# A helical minibinder against the Frizzled-9 FZ domain

The starting design is a 65-residue, three-helix minibinder that finds no well-defined seat on its target, the FZ domain of human Frizzled-9. All structures and outcomes here come from computation, not experiment.

Target sequence: RGAAPCQAVEIPMCRGIGYNLTRMPNLLGHTSQGEAAAELAEFAPLVQYGCHSHLRFFLCSLYAPMCTDQVSTPIPACRPMCEQARLRCAPIMEQFNFGWPDSLDCARLPTRNDPHALCMEA

Starting binder: VDEEEEELLEEIDDFLEREVSYSLDPKKYKKLKKKLFFWAKMYVILGKDAEEIFKIAKKIAKRYQ

Modelled complex:
């Protein structure tokens, strides 16, 4: 009826990441997985480069956040996961004068200690 | 810096100036250009063909118009 149900993860990069269900909109404001996938694909070379072993999971947690019937909101990565991705991948990005994107700002994510927000750890 | 990389970046720059610059404010245009240059350089490092990189860059840029 009026519920925003979980939907199967359809984004190719995010298949086999450890969960099978997601829900839109994501924290980035995408309203469909197609929209999210198009933007996520821009990170494909960075993922392929391999600066951080959990980068793919982290990106997928933002673009296709985990969904469960037990929680009404999408479940993103926890802030420490973002911090590790930034620590390991920002140096190569800065070599080309490209800063860590505002869309991946770690301050937007819950901390481990946030009593009001669920989040995923790798 | 590789001659092929410089040629690719020049082609991307020319495309953006011709087809994209008029549809974005200067601040957004500058950000898009930096993103596409970084992206293209990463794919050059990974060994992807310059023609393919340019095709993908055009597709990405069109999303921002």
């Amino acid at each position: 009826r009026g519920a925003a149900p979980c939907q199967a993860v359809e984004i190719p990069m995010c298949r086999g990441i450890g969960y099978n269900l997601t829900r839109m909109p994501n924290l980035l404001g995408h309203t469909s997985q197609g929209e999210a996938a198009a933007e996520l694909a821009e990170f494909a070379p960075l993922v392929q480069y391999g600066c951080h072993s959990h980068l793919r999971f982290f990106l997928c947690s933002l673009y296709a956040p985990m969904c469960t019937d037990q929680v009404s909101t999408p479940i993103p990565a926890c802030r420490p996961m973002c911090e590790q991705a930034r620590l390991r991948c920002a140096p190569i990005m800065e070599q080309f004068n490209f800063g860590w994107p505002d869309s991946l700002d770690c301050a937007r994510l819950p901390t481990r200690n946030d009593p009001h927000a669920l989040c995923m750890e790798a | 810096v590789d001659e092929e990389e410089e040629e690719l970046l020049e082609e991307i720059d020319d495309f953006l100036e011709r087809e994209v610059s008029y549809s974005l404010d200067p601040k957004k245009y500058k950000k898009l250009k930096k993103k596409l240059f970084f992206w293209a350089k990463m794919y050059v490092i990974l060994g992807k063909d310059a023609e393919e990189i340019f095709k993908i860059a055009k597709k990405i840029a069109k999303r921002y118009q």

Each variant is built from and compared with the parent sequence, meaning the best design so far.

## Helix 3 and the adjoining face of helix 2

The first swap is Y64N, near the end of helix 3, where the unsettled starting pose gives binder Tyr64 no assignable contacts. The model says Y64N strengthens the interface, and it carries forward. The binder now docks, with Asn64 just grazing target Glu42. So faint a contact hardly explains the gain.

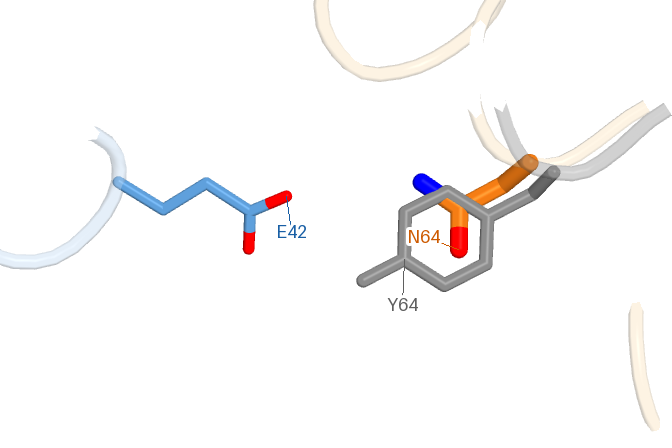
Y64N beside target Glu42, with the old side chain gray, the new one orange and the target residue blue. Here and below, any dashes link polar atoms that lie close in one sampled model; the text goes by what most predictions agree on, which may be fewer bonds.

M42V/R63K changes both helix 2 and helix 3. Binder Met42 lies against target Pro45, Leu46, Tyr49 and Ile92, while binder Arg63 rests on target Ala38 and forms a salt bridge with Glu42. In this binder, the pair is predicted to reduce binding sharply. No reliable pose remains. Both replacements are shorter and may fall short of their partners, but their effects cannot be separated here.

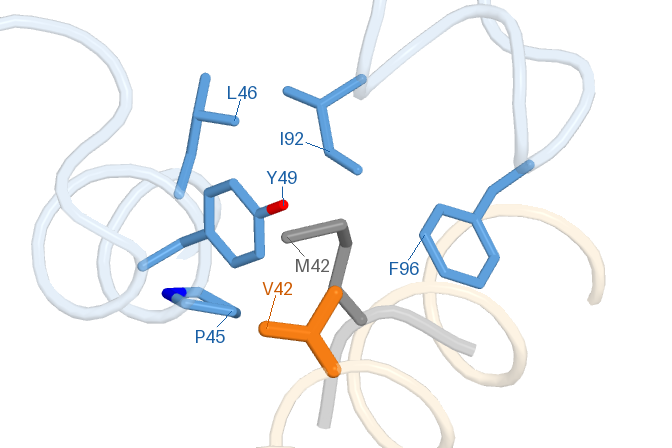
M42V with target Pro45, Leu46, Tyr49, Ile92 and Phe96.

K35V replaces a helix 2 lysine that pairs with target Glu42 and leans on Phe98. The computed outcome is a large loss of binding, with no settled placement. Lysine offers a charge at the end of a long hydrocarbon stem, and valine probably fails for want of both charge and reach.

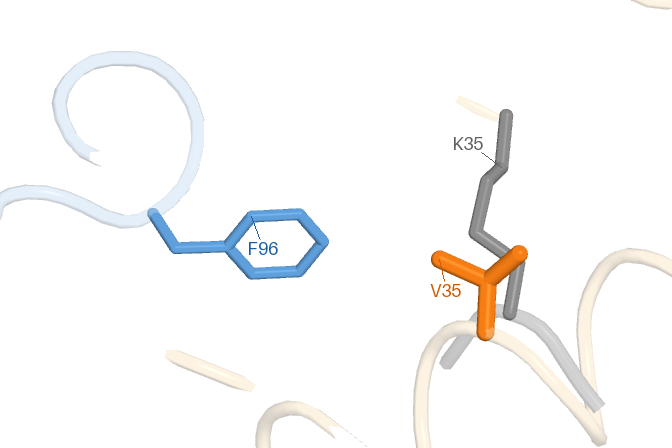
K35V with target Phe96, the old binder laid onto the new pose.

## The aromatic side chains

F38Y adds a hydroxyl to a helix 2 ring nestled against target Met93, Phe96 and Phe98. It leaves the design a much weaker predicted binder, which no longer docks convincingly. This greasy patch likely offers the hydroxyl neither room nor a hydrogen-bond partner to replace water.

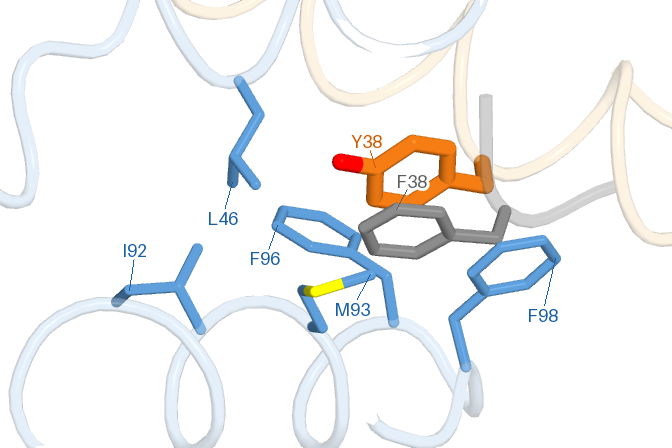
F38Y with target Leu46, Ile92, Met93, Phe96 and Phe98.

W39F shrinks the next binder residue, whose indole covers target Glu42, Phe43, Pro45 and Leu46. Applied to this parent sequence, it yields a far looser modelled binder. The pose becomes uncertain, perhaps because the smaller ring covers too little surface in this background.

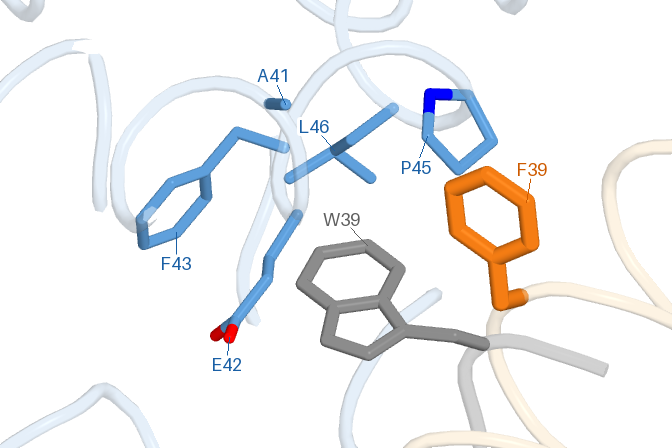
W39F with target Ala41, Glu42, Phe43, Pro45 and Leu46.

W39F/N64Y replaces the same indole and restores tyrosine where binder Asn64 skims target Glu42. Predicted affinity is improved, and this becomes the parent sequence. Binder Phe39 sits on target Glu42 and Pro45, while binder Tyr64 lies against Glu42 and hydrogen-bonds to it. Binder Lys35 now packs against that glutamate too, Met42 trades target Ile92 for Phe96, and binder Ile45 leaves target Tyr49.

Binder positions 39 and 64 appear coupled: tryptophan fares better with asparagine, and phenylalanine with tyrosine. Perhaps tryptophan and tyrosine together crowd target Glu42, whereas phenylalanine and asparagine leave it too loosely held.

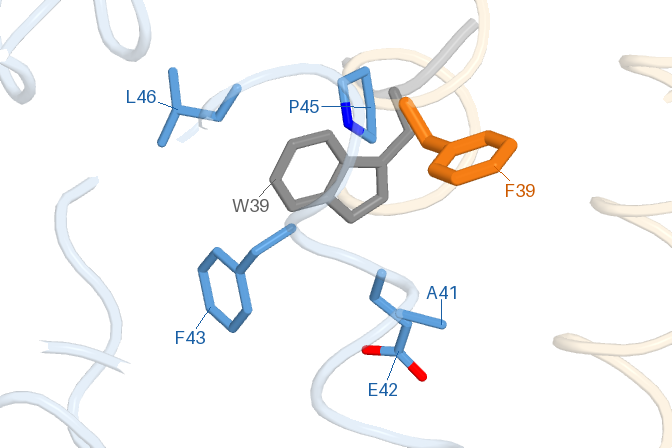
The W39F swap of W39F/N64Y, with target Ala41, Glu42, Phe43, Pro45 and Leu46.

## The salt bridges and the central methionine

R63M removes the charge from binder Arg63, which bridges to target Glu42, touches Ala38 and hydrogen-bonds to that alanine's backbone. The model says this greatly weakens the interface. Methionine contacts target Gly34 and Ala38 but makes neither polar interaction, the likely cause. Binder Tyr64 also stops packing against target Glu42, and binder Leu46 leaves target Gln48. New contacts, including a hydrogen bond from binder Tyr43 to that glutamine, do not compensate.

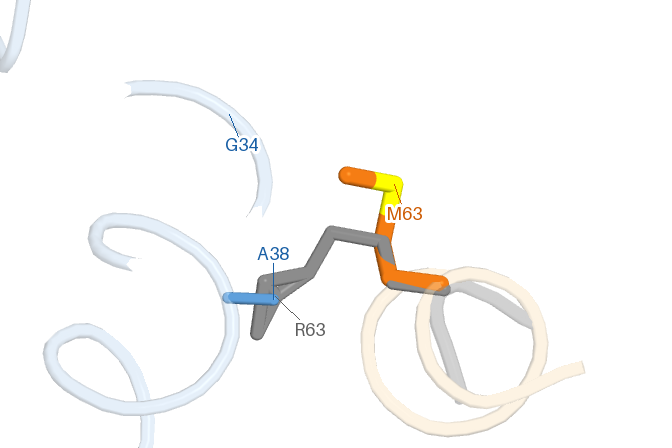
R63M with target Gly34 and Ala38, the old binder superimposed on the new pose.

K35R/M42F enlarges binder Lys35, which touches target Glu42 and Phe98, and binder Met42, which sits among target Pro45, Leu46, Tyr49 and Phe96. In this binder, the combination is expected to reduce binding severely. It has no dependable pose, and extra bulk at either site could be responsible.

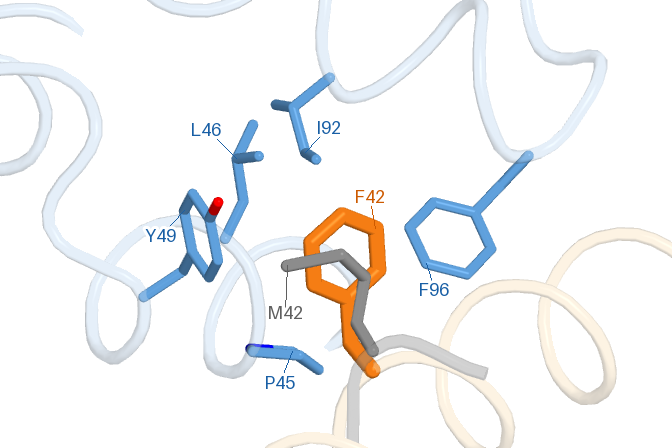
The M42F swap of K35R/M42F, with target Pro45, Leu46, Tyr49, Ile92 and Phe96.

M42F alone replaces that same methionine while keeping binder Lys35. The predicted outcome is a large loss of binding. Docking is again unresolved, so the ring is enough to do the damage. Hydrophobicity alone seems insufficient here: a flexible, unbranched methionine can probably follow contours that a rigid ring cannot.

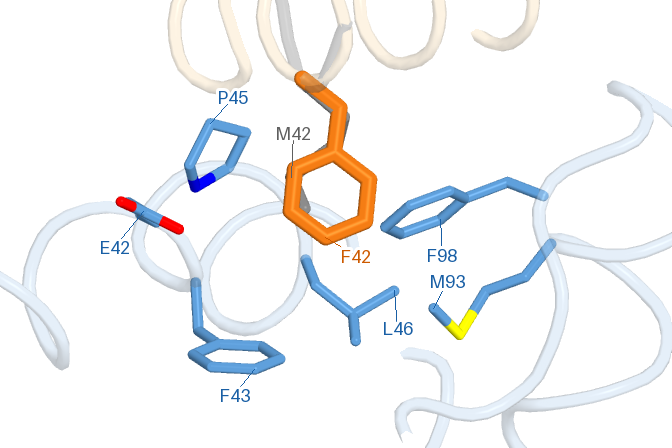
M42F with target Glu42, Phe43, Pro45, Leu46, Met93 and Phe98, the old binder laid onto the new pose.

## Helix 1

Y22K changes a binder tyrosine that has no persistent contact with the target. It leaves the design a stronger predicted binder and joins the parent sequence. Lys22 makes no lasting contact either, so the contacts do not explain the gain. A longer-range attraction to the target's acidic residues is one possibility.

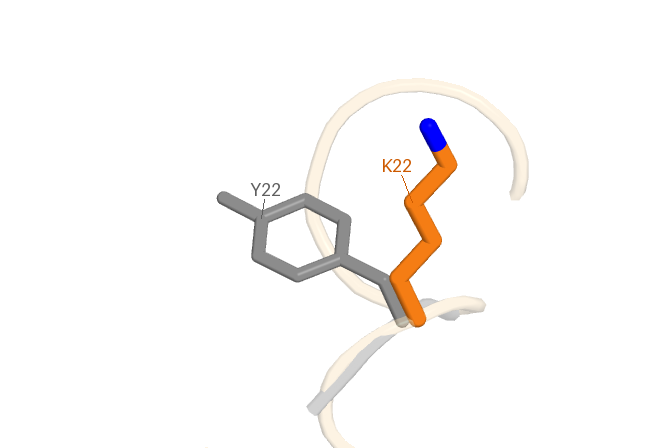
Y22K, with no target residue near enough to draw.

## Around target Glu42 and Pro45

F39L/R63K alters binder Phe39, which lies over target Glu42 and Pro45, and binder Arg63, which meets target Ala38 and Glu42. Together they yield a looser binder in the model. Leucine keeps target Glu42 but misses Pro45, while lysine retains arginine's contacts, salt bridge included, and adds a hydrogen bond to the Ala38 backbone. Binder Ile45 regains target Tyr49, but binder Tyr64 loses its hold on the glutamate. The preserved charge may explain why the setback is comparatively moderate, though neither swap is isolated.

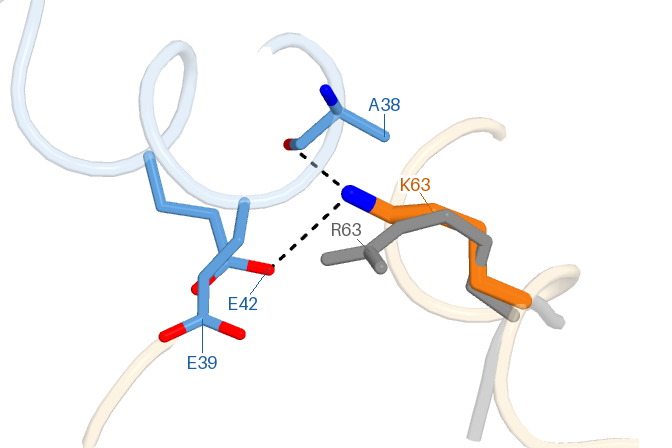
R63K with target Ala38, Glu39 and Glu42.

M42F returns in the parent sequence carrying Lys22, where the methionine still touches target Pro45, Leu46, Tyr49 and Phe96. Predicted affinity is badly compromised. No clear pose emerges, which suggests a local problem of shape that the helix 1 change cannot relieve.

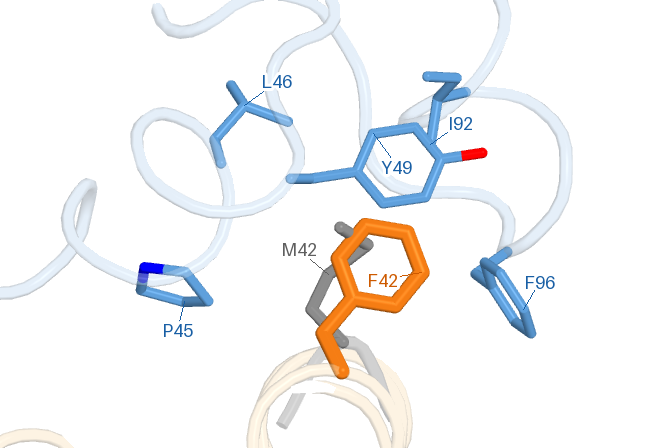
M42F with target Pro45, Leu46, Tyr49, Ile92 and Phe96.

## The basic residues and the target's loop

K34M/R63N replaces binder Lys34, which only brushes target loop residues Asn97 and Phe98, and binder Arg63, the partner of target Ala38 and Glu42. The model says the pair weakens the interface greatly. Met34 settles against target Phe98, but Asn63 scarcely reaches Ala38 and the salt bridge is gone. Binder Lys35 and Tyr64 lose their packing against target Glu42, and binder Phe38 leaves target Phe96. Given R63M, losing arginine is the likelier cause.

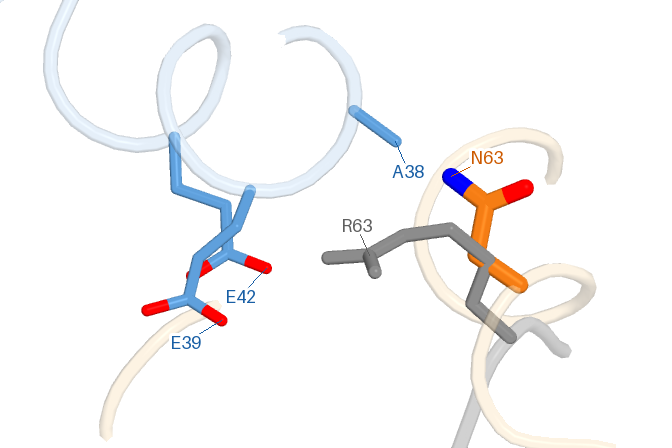
R63N with target Ala38, Glu39 and Glu42.

K35R, now on its own, exchanges the lysine that lies along target Phe98 and Glu42 and pairs with the latter's charge. In this binder, it is predicted to reduce binding steeply. Arg35 keeps the salt bridge and the Phe98 contact, but binder Arg63 loses its own bridge and Tyr64 its packing against the glutamate. Binder Tyr43 also replaces binder Leu46 against target Gln48. The broad guanidinium group plausibly disturbs the other side chains sharing Glu42.

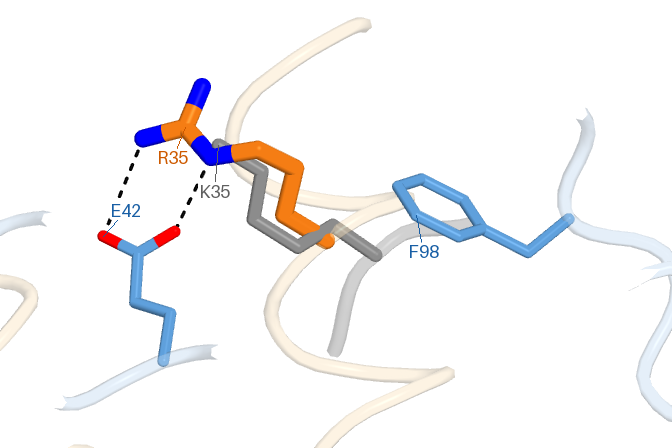
K35R with target Glu42 and Phe98.

K34W/F39Y puts an indole where binder Lys34 skims target Asn97 and Phe98, and adds a hydroxyl to binder Phe39 over target Glu42 and Pro45. The modelled outcome is a large loss of binding, and the binder cannot be placed reliably. Either swap could crowd its surroundings, and this variant does not distinguish them.

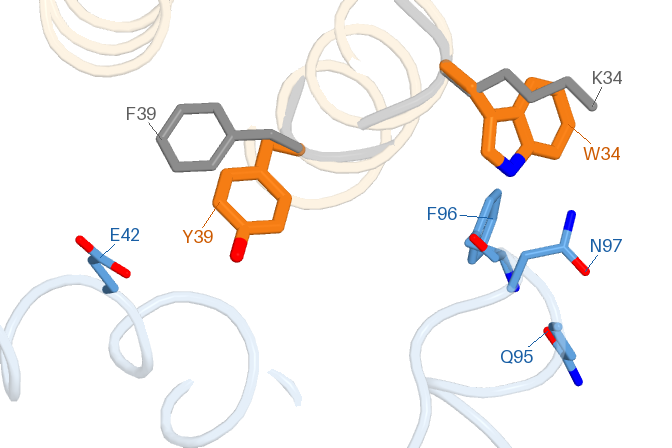
K34W/F39Y with target Glu42, Gln95, Phe96 and Asn97, the old binder overlaid on the new pose.

## The tyrosine on helix 2

Y43Q/R63M takes binder Tyr43 off target Pro45 and removes the arginine that contacts target Ala38 and Glu42. It leaves the design a far weaker predicted binder, without a defined pose. R63M was already costly alone, so this says little about the glutamine.

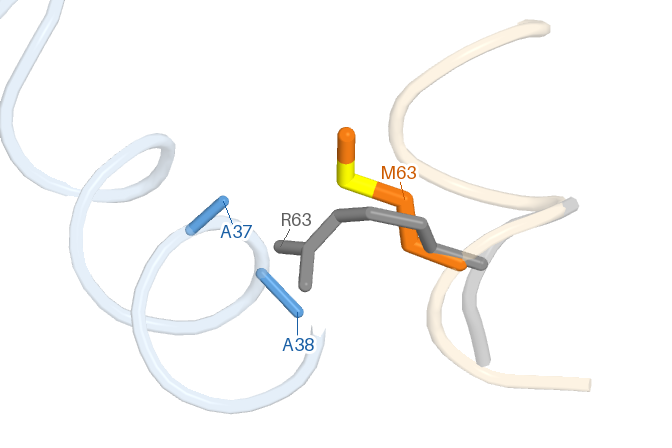
R63M with target Ala37 and Ala38, the old binder laid onto the new pose.

Y43K changes only the binder ring resting on target Pro45. Applied to the parent sequence, it yields a much looser computed binder. No trustworthy pose survives. Aromatic faces stack well against proline, and a flexible, charged lysine is probably a poor substitute.

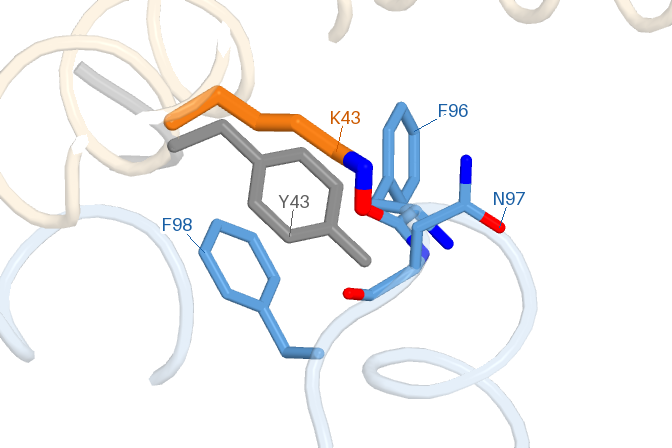
Y43K with target Phe96, Asn97 and Phe98, the old binder superimposed on the new pose.

## The interface as a whole

The best design is the start with Y22K/W39F, position 64 having returned to tyrosine. It is predicted to bind far better than the start, with moderate confidence in the modelled interface.

Final binder: VDEEEEELLEEIDDFLEREVSKSLDPKKYKKLKKKLFFFAKMYVILGKDAEEIFKIAKKIAKRYQ

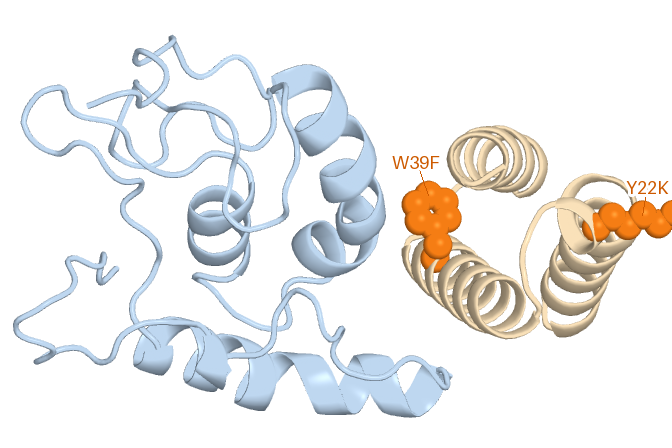
The final complex, with the target pale blue, the binder pale orange and the Y22K/W39F side chains as orange spheres.

The predictions favor a closely fitted hydrophobic face on helix 2. Binder position 38 prefers phenylalanine against target Leu46, Met93, Phe96 and Phe98. Position 42 prefers a flexible methionine among target Pro45, Leu46, Tyr49 and Phe96, and position 43 a tyrosine ring on the proline. Binder Lys41, Ile45 and Leu46 extend this face but are not varied.

They also favor a cluster around target Glu42: salt bridges from binder Lys35 and Arg63, a hydrogen bond from Tyr64, and packing from Phe39 and Ile60. Binder positions 39 and 64 are best chosen together, and lysine is preferred to tyrosine at 22, outside the interface. The changes to avoid on the binder are a hydroxyl on Phe38, a rigid ring at 42, lysine at 43, loss of charge at 35 or 63, and even the seemingly conservative arginine at 35.